# Editing a minibinder against an ArsR/SmtB metalloregulator

The target was a metalloregulator ArsR/SmtB family transcription factor from Cyanobacteriota.

Target sequence: MPVASHILIAGGFHALSDPIRISVIELLRQRELCVCDLCNALEISQSKLSFHLKTLKEANLVTARQEGRWIYYSLNICQFQALEQYLAEFHLNSLPLFPRSFCE

Starting binder sequence: MSPYDIIDEFDRMMIEAGVSRRDREILIRFLRRFLAEMARDGRLDMAYQHFLWRIEEAGFDDSLAPPLEELEELLRRIFRPDPNFFRSYRPQ

Computed backbone of the complex, before any changes:
């Protein structure tokens, strides 16, 4: 695998390893939200939240768009699928050193 | 205190955090745009979101977290009792 692909995968799992960032992901499951909605729900400052959102965006887990004068965030489902597929390859493509028939 | 004093306060916060003179000049330019938006609209949450977005677009990293959190606290302390405080700022 190219080094750039490993960086993106590693970034995805790093971004998911924080409880605040998990809470952001959970809030965005239903619809896109602006920064102030997220701040209110999480009870944190915009300055602190902005670095969490940057980490998620750099991992491609969220995208930002401007609508009117507000910036909105939404999940990037394709990246979640990429992380899921990466993990799945370890059990789907692995070959055992010995036959599996013994374990039933 | 006036809106212009906020610029001096933020510069002090950045100096204390070790921010370079070049970076302080850029960030003060972004702060002046924030103040102009506040004078026009008075919408703290929206104006501050735009300020942080400009900082991210310029490529600044999280080493700015301490001065930014200190600035946000100052702005909210000023805005909460007097939402019209920023109207005296003269945007350019």

All structures here were modeled, and every effect on binding should be read as a prediction rather than a measurement.

## Step 1: Q49K

The edit Q49K made a far poorer predicted binder. In the starting design, Q49 of binder helix 3 lay against target V35 and I71 and made a backbone hydrogen bond with target Q46. The lysine variant could not be placed reliably, perhaps because a charge is costly beside two nonpolar side chains. The starting design remained the parent.

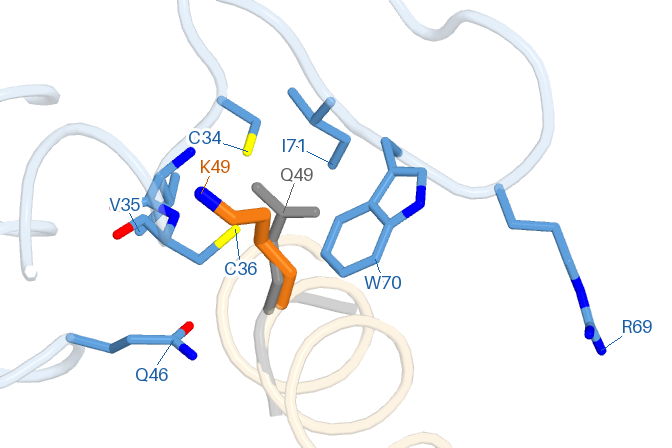
Q49K overlaid on the parent's pose near target V35, Q46 and I71, with the old side chain gray, the new one orange and target residues blue. Here and below, any dashes link polar atoms that lie close in one sampled model; a bond that most other predictions lack is treated as absent in the text.

## Step 2: L68M

L68M, in binder helix 4, came out far behind in the prediction and was dropped. Leucine had rested on target F51, with a backbone hydrogen bond to target S47. Methionine yielded no dependable complex, suggesting that leucine's branched shape mattered in addition to its hydrophobicity.

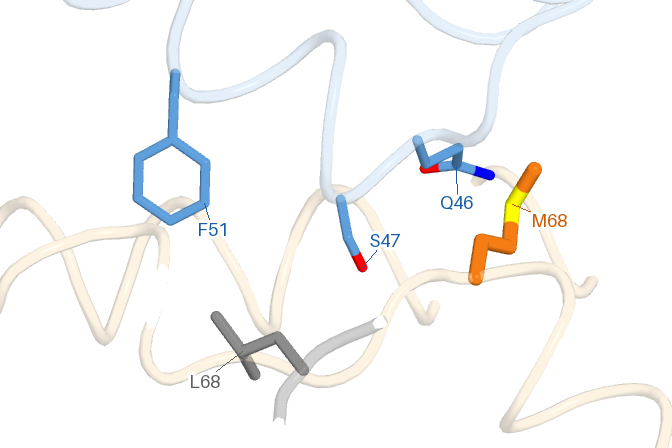
L68M overlaid on the parent's pose, with target Q46, S47 and F51.

## Step 3: E56T

E56T, in binder helix 3, was predicted to boost binding greatly. Glutamate had touched target K54 and formed a salt bridge with target K57, whereas threonine nestled against target S50, F51 and K54. Binder E57 took over the salt bridge and binder E69 engaged target S45, although binder D45, Q49 and F60 lost backbone hydrogen bonds. A compact, neutral side chain apparently fitted the target helix better. This variant became the parent.

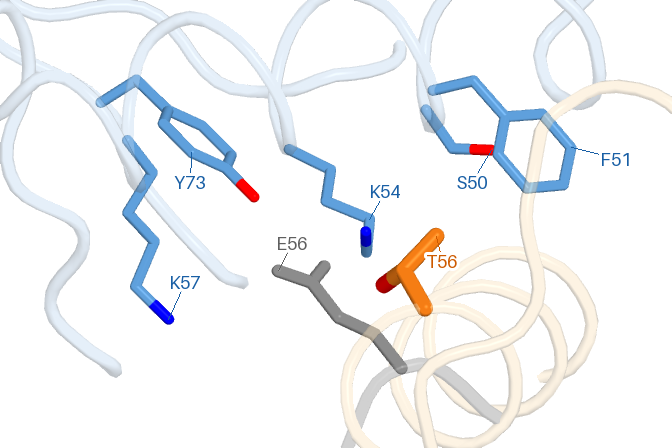
E56T with target S50, F51, K54 and K57.

## Step 4: Q49N

Q49N left predicted binding about unchanged. The shorter amide still touched target V35 but exchanged its contacts with target I71 for packing against W70. At target R69, binder E37 gained a salt bridge while binder H50 lost a hydrogen bond. These changes may have balanced, and the parent kept glutamine.

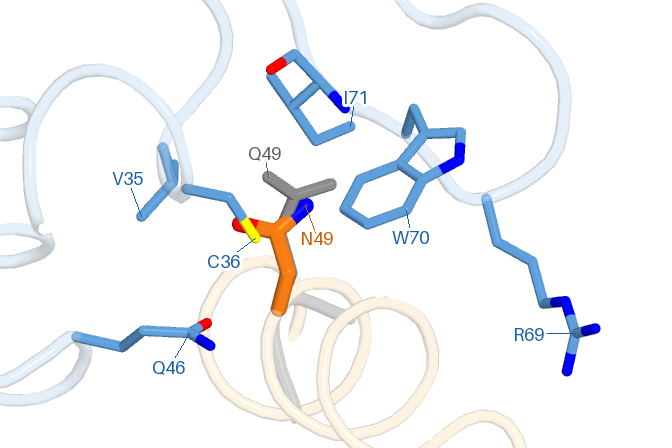
Q49N with target V35, W70 and I71.

## Step 5: T56D

The calculation strongly disfavored T56D. Aspartate formed salt bridges with target K54 and K57 but gave up threonine's packing against target S50, F51 and K54, and binder E57 lost its own salt bridge. Charge pairing seemed a poor substitute for close fit, so threonine stayed.

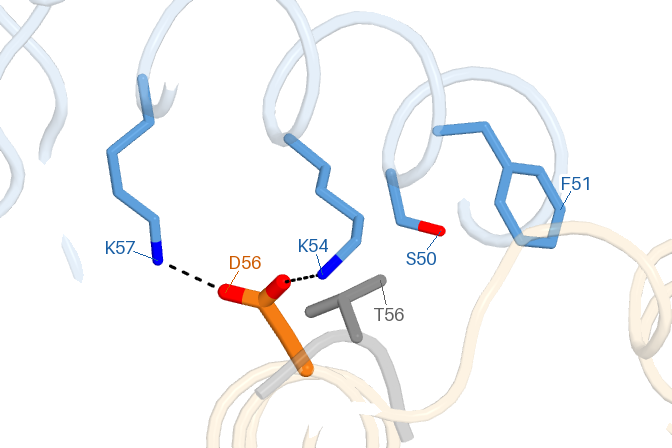
T56D with target S50, F51, K54 and K57.

## Step 6: E37D, R43N, T56V and D62E

Together, E37D, R43N, T56V and D62E came out level with the parent in the prediction and were not adopted. Binder V56 met the same three target residues as the similarly shaped threonine, hinting that the hydroxyl was dispensable. Binder E62 preserved contact with target F51, while binder D37 and N43 only grazed target R69 and W70, respectively. Opposing effects among the four edits could have canceled.

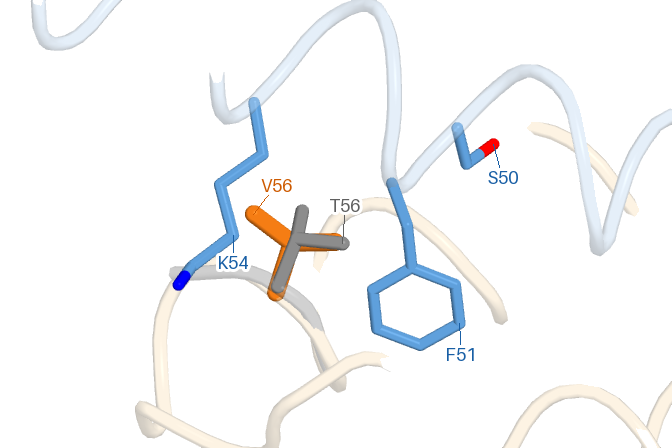
T56V with target S50, F51 and K54.

## Step 7: Q49W

Q49W was predicted to diminish binding. Tryptophan spread across target V35, Q46, S50, L53 and Y73, but glutamine's hydrogen bond to the backbone of target I71 disappeared, and binder D45 lost contact with target C36. The large ring may have disturbed the local fit despite its wider reach. The parent was retained.

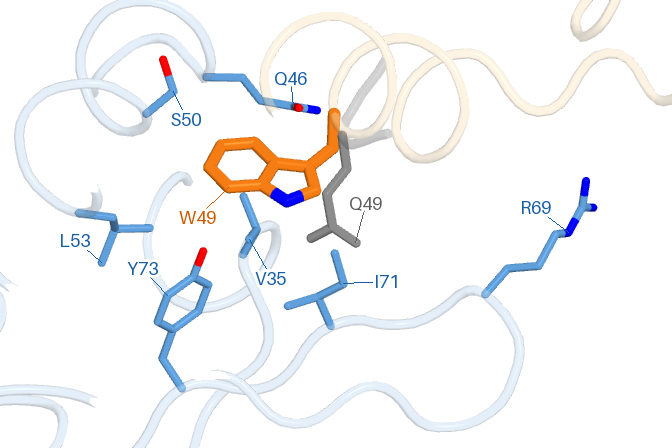
Q49W with target V35, Q46, S50, L53, I71 and Y73.

## Step 8: T56H

With T56H, the design was a much poorer predicted binder and was set aside. Histidine kept threonine's packing partners and added a hydrogen bond to target S50, while binder E69 stopped packing against target S45. The contacts did not readily explain so large a loss, though the ring may have been too bulky.

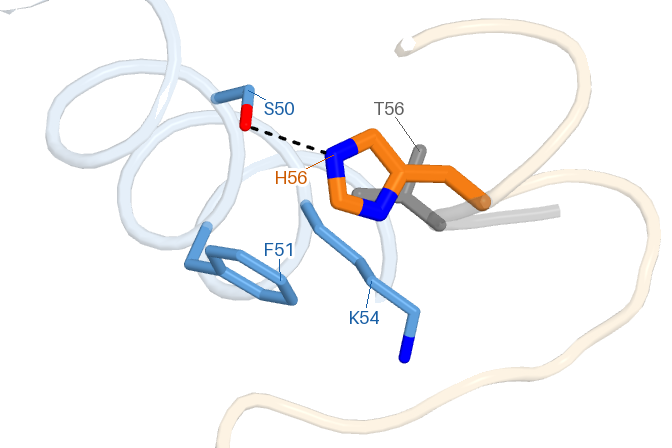
T56H with target S50, F51 and K54.

## Step 9: R43H, M46A, Y48F and L75A

The combination of R43H, M46A, Y48F and L75A fell far behind in the prediction and was discarded. In the parent, binder R43 sat near target R69, M46 lay against target R69 and W70, Y48 hydrogen-bonded to target S47, and L75 had no lasting target contact. Removing the tyrosine hydroxyl or weakening the binder's own packing could have hurt, but the variant gave no reliable complex and no single edit could be blamed.

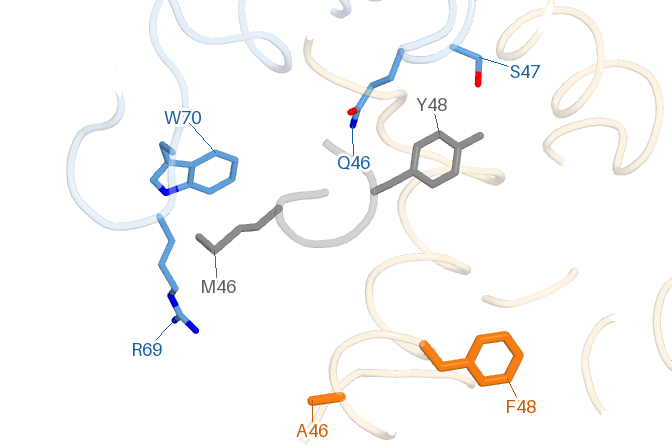
M46A and Y48F overlaid on the parent's pose, with target Q46, S47, R69 and W70.

## Step 10: M46S

M46S, early in binder helix 3, gave a better predicted binder. Like methionine, serine touched target R69 and W70. Nearby, binder D45 and Q49 regained backbone hydrogen bonds with target Q46, and Q49 also reached target W70. The smaller side chain may have let the helix settle more closely, and it was carried forward.

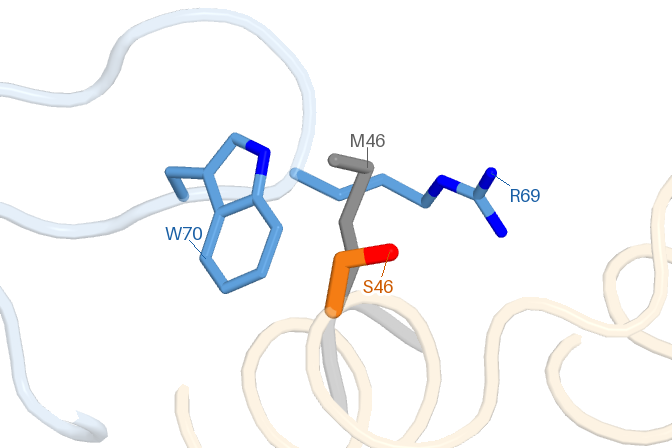
M46S with target R69 and W70.

## Step 11: S46Q, H50R, T56A and A65L

S46Q, H50R, T56A and A65L were jointly predicted to diminish binding sharply. Binder Q46 kept serine's packing partners, and binder L65 extended from target F51 to S47 and K48. However, binder A56 lost touch with target S50 and F51, and binder R50 merely brushed the like-charged target R69, where histidine had packed. Either loss could have contributed, though neither was tested alone. The parent stayed unchanged.

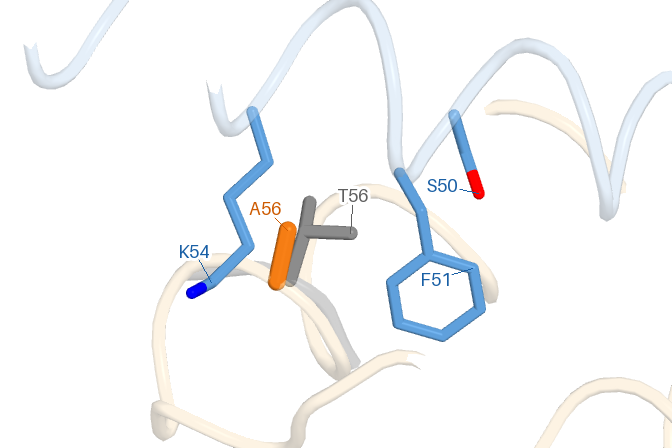
T56A with target S50, F51 and K54.

## Step 12: D41L, L52Y, D61E and E72L

The set D41L, L52Y, D61E and E72L was heavily disfavored by the calculation and was not kept. No trustworthy bound arrangement emerged. Leucines could not reproduce the salt bridge from binder D41 to target R69, or the hydrogen bonds from binder E72 to target Q46 and S47. Tyrosine also added bulk where binder L52 had met target Q46, S47 and S50, whereas binder D61 had only skimmed target F51. Each edit's share remained unresolved.

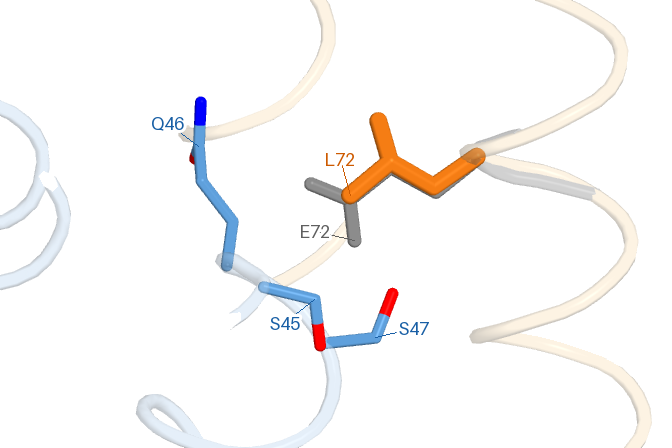
E72L overlaid on the parent's pose, with target S45, Q46 and S47.

## Step 13: E37R

The calculation neither favored nor disfavored E37R, in binder helix 2. The edit replaced a salt bridge to target R69 with two neighboring positive charges. That bridge evidently contributed little, as is common for ion pairs exposed to water. Glutamate stayed in the parent.

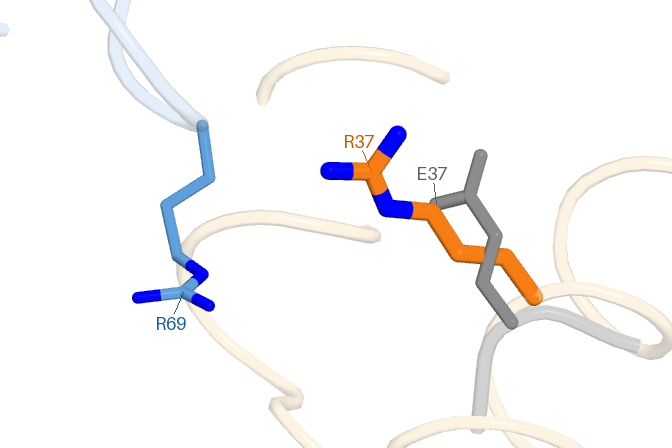
E37R with target R69.

## Step 14: G42P, R43N, A65V and E70R

A variant with G42P, R43N, A65V and E70R came out ahead in the prediction. In the binder loop, R43 had scarcely reached target R69, whereas N43 made a backbone hydrogen bond with it and leaned on target W70. Binder E37 and D41 also gained backbone hydrogen bonds with R69, although D41 lost its salt bridge.

In binder helix 4, V65 added target K48 to alanine's contact with F51. Binder P42 and R70 had no persistent target partners, though proline may have stiffened the loop. The gain belonged to the set as a whole, and all four edits entered the parent.

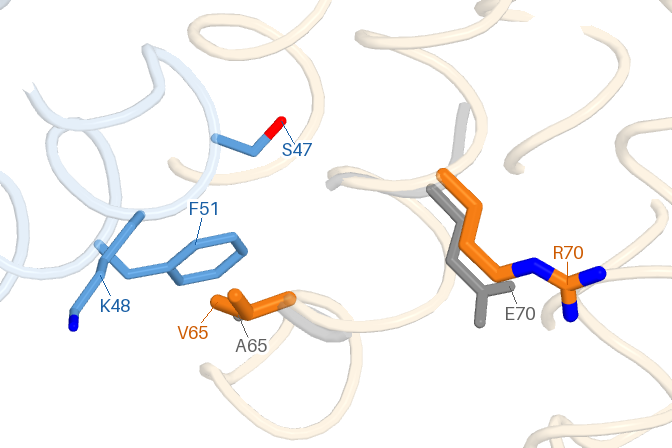
A65V and E70R with target S47, K48 and F51.

## Step 15: S46A

S46A produced an about equally good predicted binder. Alanine still lay against target R69 and W70 but lacked serine's hydrogen bond to R69. Some neighboring backbone hydrogen bonds vanished, while binder D41 recovered its salt bridge. Small size appeared more important than the hydroxyl, and the parent retained serine.

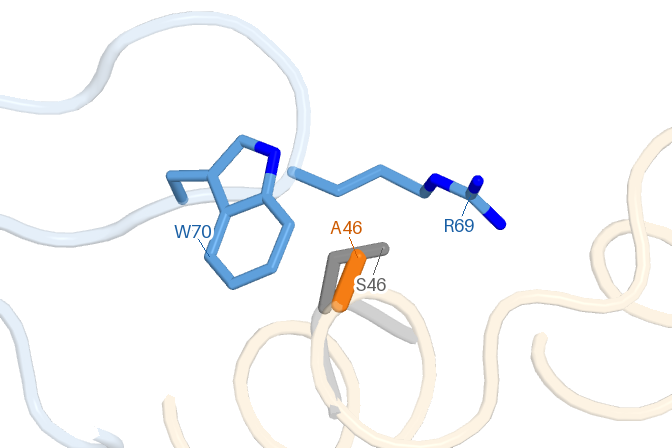
S46A with target R69 and W70.

## Step 16: L68T

The prediction put L68T far behind the parent, so leucine remained. Leucine had contacted target S47 and F51, but the threonine variant had no well-defined position on the target. Together with the methionine result, this suggested that neither a flexible chain nor a short polar one could match leucine against the aromatic ring.

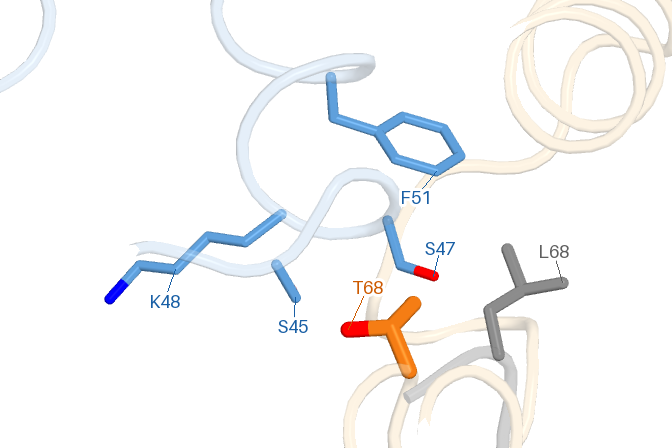
L68T overlaid on the parent's pose, with target S47, K48 and F51.

## Step 17: R76N

R76N was predicted to leave binding essentially as it was and was not adopted. The arginine in binder helix 4 had made only glancing contact with target Q46, and asparagine made none that lasted, consistent with a peripheral position.

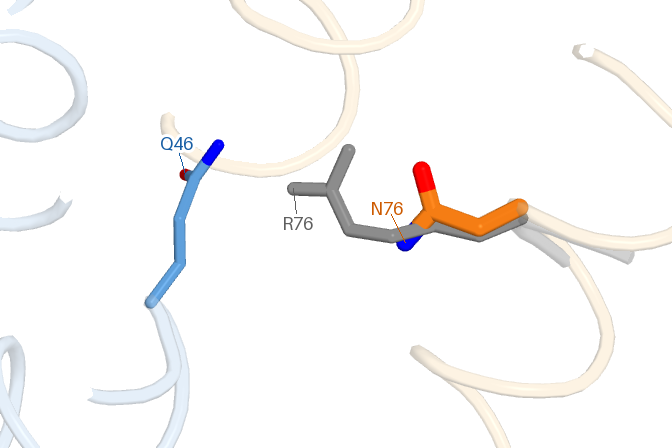
R76N with target Q46.

## The final design

The best design came from step 14 and carried G42P, R43N, M46S, E56T, A65V and E70R. It was a far better predicted binder than the start, with a confidently modeled interface.

Final binder sequence: MSPYDIIDEFDRMMIEAGVSRRDREILIRFLRRFLAEMARDPNLDSAYQHFLWRITEAGFDDSLVPPLERLEELLRRIFRPDPNFFRSYRPQ

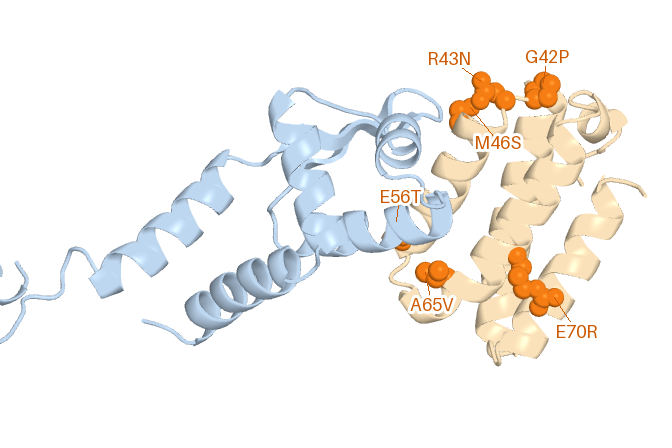
The final complex, with the target pale blue, the binder pale orange and side chains that differ from the start as orange spheres.

## What the predictions favored

The predictions favored a close fit against the target helix bearing S47, S50, F51 and K54. Binder position 56 did best with a compact, neutral, branched side chain, namely threonine or possibly valine. Glutamate, aspartate and histidine were residues to avoid there. Position 68 called for leucine against target F51, with methionine and threonine strongly disfavored.

Near target V35, R69, W70 and I71, the calculation preferred a small serine or alanine at binder position 46 over methionine, and a neutral amide at 49 over lysine or tryptophan. Binder Y48 and E72 supplied hydrogen bonds around target S47, while binder L52 and W53 supplied nonpolar packing, although none was edited alone. The loop bearing binder P42 and N43 was favored together with V65 and R70.

Overall, the predictions rewarded side chains of suitable size and shape, while extra bulk, or a salt bridge gained at the expense of packing, was best avoided.